User: The target is an amino acid transporter from Bacillales, possibly just one domain of it.

Target sequence: MFPECKKAAGWMDGFERPWFVAGGWAIDLFIGKQTRPHADLEIGIFREDQKALRDQLADWEFRKAVNGSLITWNGEYLNLPVHEIHAVDRVHNQQTEILLSEREEGRWIFRRNFGISCPAAEAILFTEDDIPYLNPQVVLLFKLKARPKDQADFHSARDFLSKEQRYWLKQGIRQMDIHHPWISYL

Starting binder sequence: SREEEREMLEQLLANFQSYLARLRQRARDNAGTGNEAYARELEEAMQMVIEQIRKVRAELAKL

In silico complex, binder last:
Amino acid sequence: MFPECKKAAGWMDGFERPWFVAGGWAIDLFIGKQTRPHADLEIGIFREDQKALRDQLADWEFRKAVNGSLITWNGEYLNLPVHEIHAVDRVHNQQTEILLSEREEGRWIFRRNFGISCPAAEAILFTEDDIPYLNPQVVLLFKLKARPKDQADFHSARDFLSKEQRYWLKQGIRQMDIHHPWISYL
Amino acid sequence: SREEEREMLEQLLANFQSYLARLRQRARDNAGTGNEAYARELEEAMQMVIEQIRKVRAELAKL
Repeated sequence: MFPECKKAAGWMDGFERPWFVAGGWAIDLFIGKQTRPHADLEIGIFREDQKALRDQLADWEFRKAVNGSLITWNGEYLNLPVHEIHAVDRVHNQQTEILLSEREEGRWIFRRNFGISCPAAEAILFTEDDIPYLNPQVVLLFKLKARPKDQADFHSARDFLSKEQRYWLKQGIRQMDIHHPWISYL
Repeated sequence: SREEEREMLEQLLANFQSYLARLRQRARDNAGTGNEAYARELEEAMQMVIEQIRKVRAELAKL
């Protein structure tokens, strides 16, 4: 189950830094089943680990997202606002988006509002098969535009969230938009 | 309760005001680096927070 996520675990085998599946796949890993089709695989690392990423995926081709365009990433250190990398292994026909997360003093920091944070250890959860994934409380915070797939992910995950996850997400949403419609469901 | 809602909104307002001050400081620090893309992102964040402050104050005024 989850062959795309298991392939990512293969790519990252031996990576000695935190990494995790992100986006809609993280929601499905949390629930334990695929709830909808996903066009792309997204994984994440912390920004300070970008050199280690390139060493791990040494034969992959990298591009960075800048102002809506993909530009070759030649290994220069990526600073904010750059946070999205596209990586391709043409030999094995593999590709993934890689998201750069912020960590400061052991805390995961939401890049869109650095007043929102949680302990880094709580930001990453694991399946029974040890596939790391981004905590749905964090994933859903990135999805507040509530496009149709974001709304679907919220409804799919909502009843699985713990009381602690709901509380954290509700407080985070309030710090983004006090009138956000998801607040009343949490 | 009304008292609980007021306390929540007051804490949220304080959080926004603190965050806005931190954003302004980060924008000042960034101005010396030439990173114009991040400067734009910080300005957008400040405008969003200013709008949220106005909304929270409006909610408090209803209580």

Expert: Nothing here is measured; every structure and outcome is a computed prediction.

User: Is it correct to say that leucine in place of the binder's Ala27 outperforms the starting design?

Expert: Correct, it is predicted to bind better and is carried forward. Neither residue keeps steady contact with the target from this spot in the first helix, so contacts don't explain the gain.

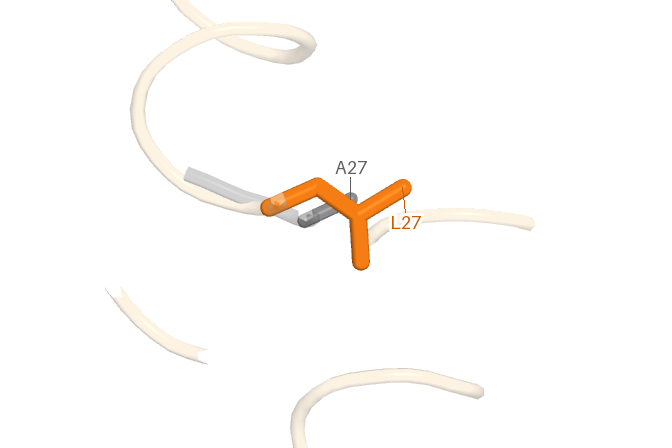
Leucine in place of Ala27, with no target residue close enough to draw; close-ups show old side chains in gray, new ones in orange and target residues in blue. Dashes in these pictures mark polar contacts in a single prediction; the text follows the consensus of the predictions, so the two can differ.

User: Suppose the best design so far acquires histidine in place of Phe16, arginine in place of Tyr19 and alanine in place of Val56. Which way does binding move?

Expert: Sharply downward, most likely, and the variant cannot be placed reliably on the target. Phe16 and Val56 had covered the target's Ile178, and Tyr19 its loop around Phe114. Losing nonpolar surface at both patches may be too much, though no single mutation can be blamed.

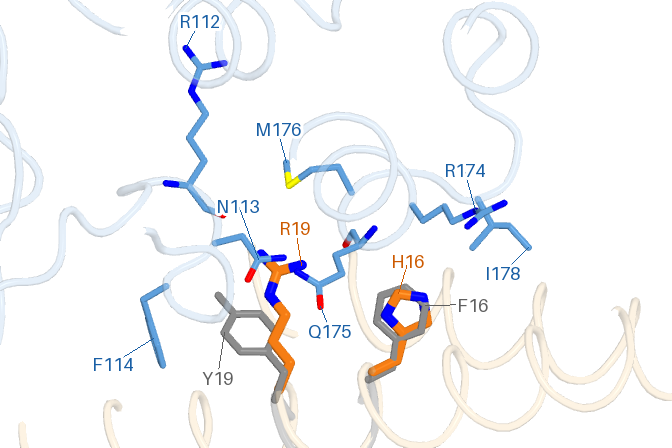
Arginine in place of Tyr19 and histidine in place of Phe16, laid onto the earlier design's pose near the target's Phe114, Gln175 and Ile178.

User: Does leucine in place of Tyr19, alone, strengthen the binder's hold?

Expert: No, predicted binding gets weaker. Tyrosine lies against the target's Asn113, Phe114 and Gly115 and hydrogen-bonds to the Phe114 backbone. Leucine keeps only the packing with Phe114, and the binder's Phe16 loses Ile178. This loop seems to suit a broad ring with a polar tip.

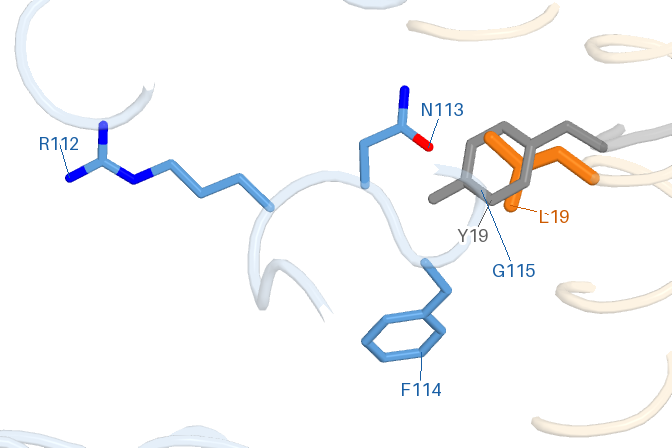
Leucine in place of Tyr19, beside the target's Asn113, Phe114 and Gly115.

User: What's the verdict on phenylalanine in place of Tyr38?

Expert: Unfavorable, with weaker binding expected. In the second helix, Tyr38 rests against the target's Leu80 and Pro81. Without its hydroxyl, the ring trades Pro81 for Phe114, while the binder's Arg22 and Leu23 lose Phe114. The new contact may come at those neighbors' expense.

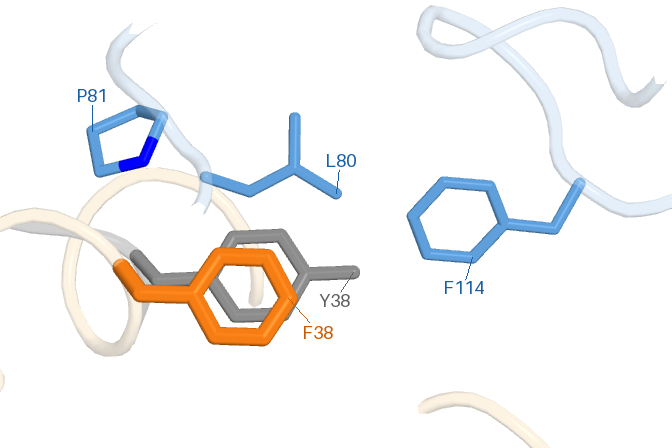
Phenylalanine in place of Tyr38, with the target's Leu80, Pro81 and Phe114.

User: In the model, does phenylalanine in place of Leu42 tighten or loosen the complex?

Expert: It loosens the modelled complex greatly, leaving no trustworthy binding arrangement. Leu42 has no lasting target contact to lose, so the cause is uncertain. A rigid ring might disturb how the binder's helices fit together.

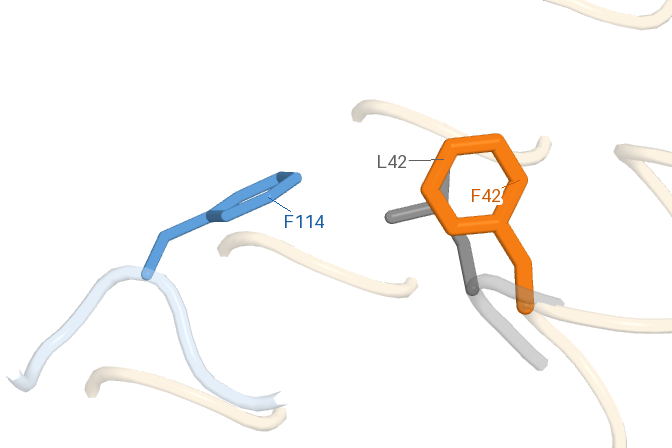
Phenylalanine in place of Leu42, near the target's Phe114.

User: Will a variant with isoleucine in place of Met8, tyrosine in place of Phe16 and leucine in place of Tyr19 bind worse?

Expert: Yes, far worse by prediction. Ile8 still meets the target's Arg174. Tyr16 gives up Ile178 but hydrogen-bonds to the backbone of Arg174 and Gln175, while Leu19 again keeps only Phe114. The binder's Gln52 loses its bond to the Ile178 backbone, and Lys55 leaves Ile178 and His179. The new bonds apparently cannot offset these losses.

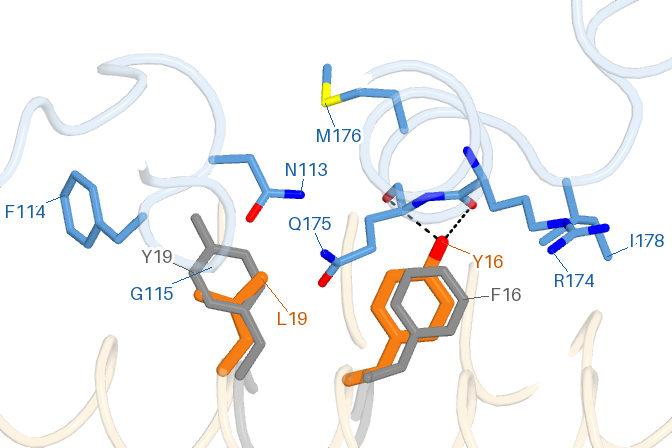
Leucine in place of Tyr19 and tyrosine in place of Phe16, with the target's Phe114, Arg174 and Gln175.

User: Would valine in place of Asn35 outperform the best design so far?

Expert: No, it is predicted to underperform badly. From the loop between the helices, Asn35 hydrogen-bonds to the backbone of the target's Leu80. Valine's side chain cannot do that and only grazes Pro81. The binder's Tyr19 also loses Gly115 and its bond to Phe114, suggesting that Asn35 helps seat the neighboring interface.

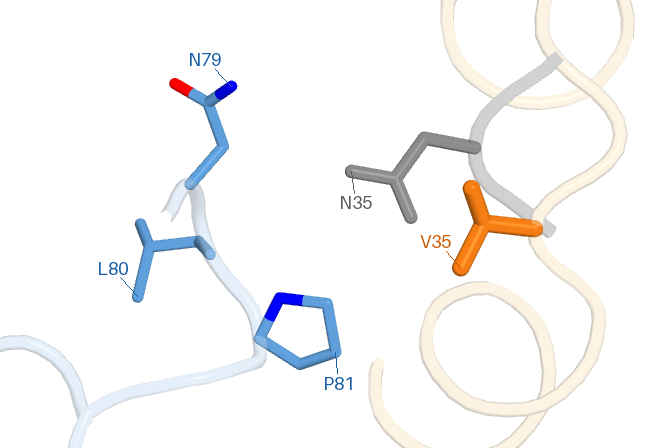
Valine in place of Asn35, beside the target's Asn79, Leu80 and Pro81.

User: If the binder acquires methionine in place of Ala45, where does binding go?

Expert: Upward, most likely, and this becomes the best design so far. Alanine makes no steady contact, whereas methionine reaches from the second helix to the target's Arg112 and Phe114. Its long, flexible, nonpolar side chain probably fills unused space.

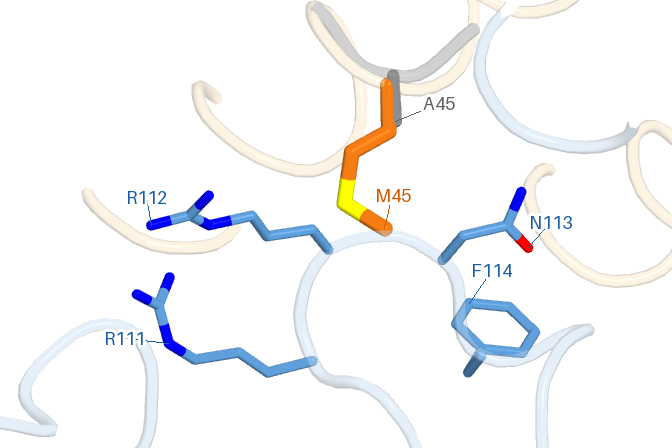
Methionine in place of Ala45, with the target's loop from Arg111 to Phe114.

User: Does isoleucine in place of Val56 strengthen the hold?

Expert: No, computed binding weakens, so valine stays. Both residues touch the target's Ile178, but with isoleucine the binder's Leu12 and Phe16 no longer do. The extra carbon may crowd that cluster.

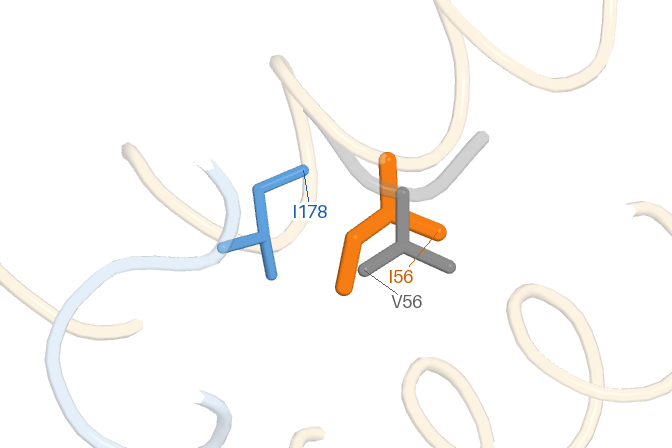
Isoleucine in place of Val56, next to the target's Ile178.

User: What's the verdict on combining leucine in place of Tyr19, asparagine in place of Gln52 and isoleucine in place of Val56?

Expert: Unfavorable, as predicted binding is weaker. Asn52 bonds to the target's backbone at Met176 instead of Ile178, and the binder's Lys55 gains a salt bridge with Asp177. However, Leu19 lacks tyrosine's hydrogen bond, and Phe16 loses Ile178 while Ile56 keeps it. Leu19 and Ile56 each did worse alone, so they could mask any benefit from Asn52.

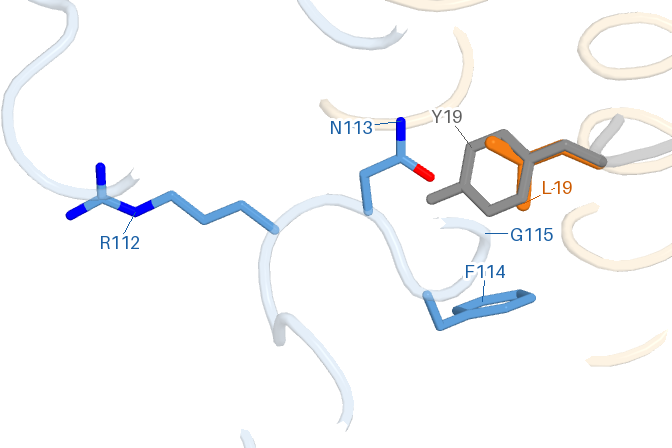
Leucine in place of Tyr19, with the target's loop from Arg112 to Gly115.

User: Does alanine in place of Glu7 tighten or loosen the complex?

Expert: Neither; modelled binding is about the same, and Glu7 stays. Neither side chain engages the target from this early point in the first helix, so the charge seems to matter little.

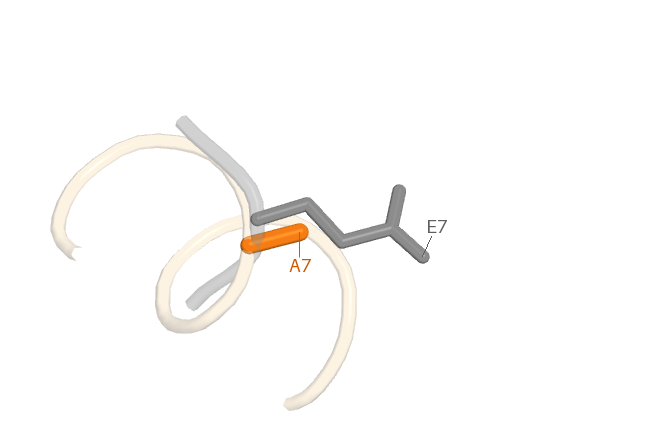
Alanine in place of Glu7, with no target residue near enough to draw.

User: Is binding going to be worse with leucine in place of Arg26, phenylalanine in place of Val56 and tyrosine in place of Glu59?

Expert: Yes, it is predicted to be much worse, with no dependable placement on the target. Arg26 had formed a salt bridge with the target's Glu104 and leaned on Phe114, Val56 had touched Ile178, and Glu59 had hydrogen-bonded to His179. Lost charges or added bulk could be responsible; this trial cannot separate them.

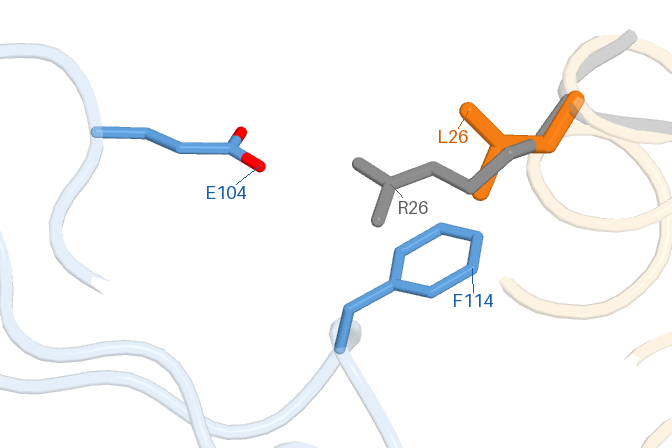
Leucine in place of Arg26, laid onto the earlier design's pose beside the target's Glu104 and Phe114.

User: Do serine in place of Phe16, asparagine in place of Gln52 and isoleucine in place of Val56 together outperform the best design so far?

Expert: Yes, they are predicted to bind better, and all are carried forward. Ser16 gives up phenylalanine's contacts with the target's Gln175 and Ile178, and the binder's Leu12 also leaves Ile178. But Asn52 now hydrogen-bonds to the backbone of Arg174, Gln175 and Ile178 and rests against Asp177. Lys55 gains the salt bridge to Asp177, and Glu59 joins Ile56 against Ile178.

Unlike the earlier variant with Asn52 and Ile56, this one keeps Tyr19 and shrinks position 16. Removing that ring may let the second helix settle closer, but the credit belongs to the combination.

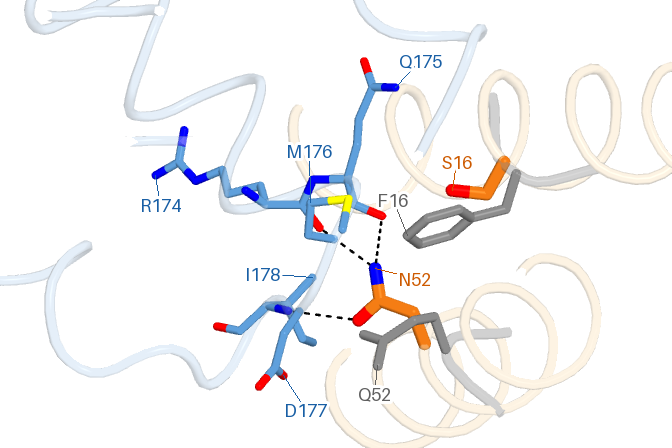
Asparagine in place of Gln52 and serine in place of Phe16, with the target's Arg174 to Ile178.

User: Which way would binding move with glycine in place of Met45, phenylalanine in place of Met48 and glutamine in place of Asn52?

Expert: Steeply downward, most likely. Phe48 sits more firmly against the target's Met176 than methionine did, and the binder's Leu12 regains Ile178. Yet Gly45 loses Arg112 and Phe114, Gln52 merely brushes the stretch that asparagine bonded to, and Lys55 loses Asp177 and His179. Glycine may also destabilize the helix, so several causes are plausible.

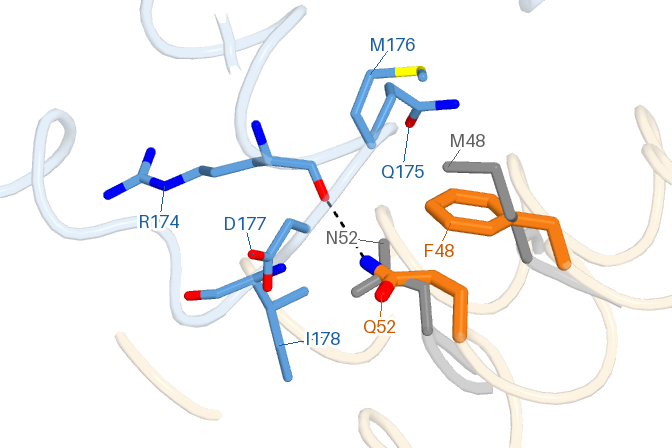
Glutamine in place of Asn52 and phenylalanine in place of Met48, with the target's Arg174 to Ile178.

User: Does phenylalanine in place of Leu9 strengthen the hold?

Expert: No, predicted binding stays roughly where it was, and Leu9 remains. Leucine has no steady target contact, and the ring only skims the target's Ile178, probably too lightly to matter.

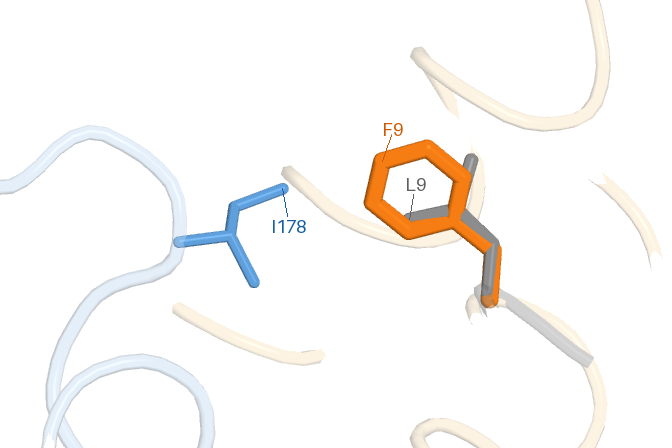
Phenylalanine in place of Leu9, near the target's Ile178.

User: What's the verdict on arginine in place of Lys55?

Expert: Indifferent, with no real change expected, so lysine stays. Both form a salt bridge with the target's Asp177 and lie against Ile178 and His179. Either long, positive side chain seems to serve.

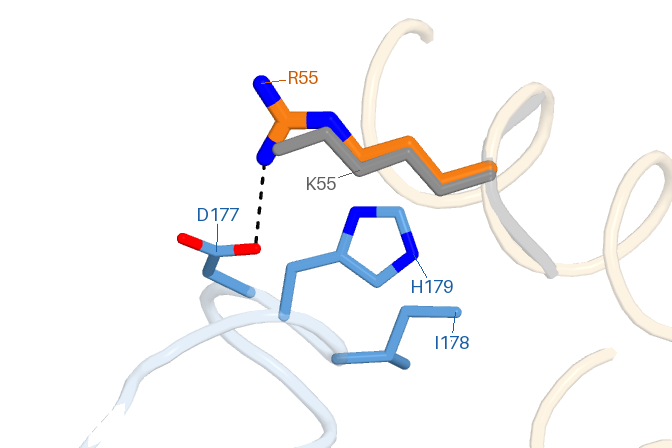
Arginine in place of Lys55, with the target's Asp177, Ile178 and His179.

User: Which design is best overall?

Expert: The one carrying Ser16, Leu27, Met45, Asn52 and Ile56. It is predicted to bind far better than the start, and its interface is modelled with confidence.

Its sequence: SREEEREMLEQLLANSQSYLARLRQRLRDNAGTGNEAYARELEEMMQMVIENIRKIRAELAKL

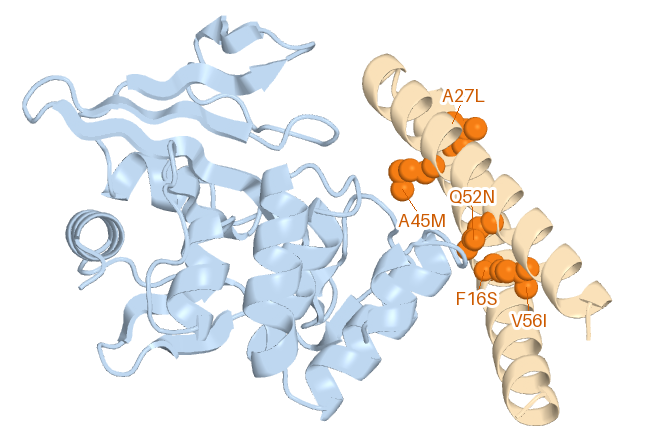
The whole final complex, with the target pale blue, the binder pale orange and side chains that differ from the start as orange spheres.

User: What does this target want from a binder?

Expert: The predictions favor surrounding the target's Phe114 with tyrosine at binder position 19, methionine's nonpolar reach at 45, and Arg22, Leu23 and Arg26, the last also pairing with Glu104. At the target's Leu80 and Pro81, they favor a hydrogen-bonding asparagine at 35 and tyrosine at 38.

Along the target's Arg174 to His179, the binder's Met8 and Leu12 supply nonpolar contact and Glu59 a hydrogen bond. Here the predictions favor a positive side chain at 55, plus a short amide at 52 and isoleucine at 56 when accompanied by serine at 16. Leucine at 27 helps without steadily touching the target.

They disfavor leucine at 19, valine at 35, phenylalanine at 38 or 42, and isoleucine at 56 on its own. Above all, they discourage gaining a contact at the cost of those its neighbors already make.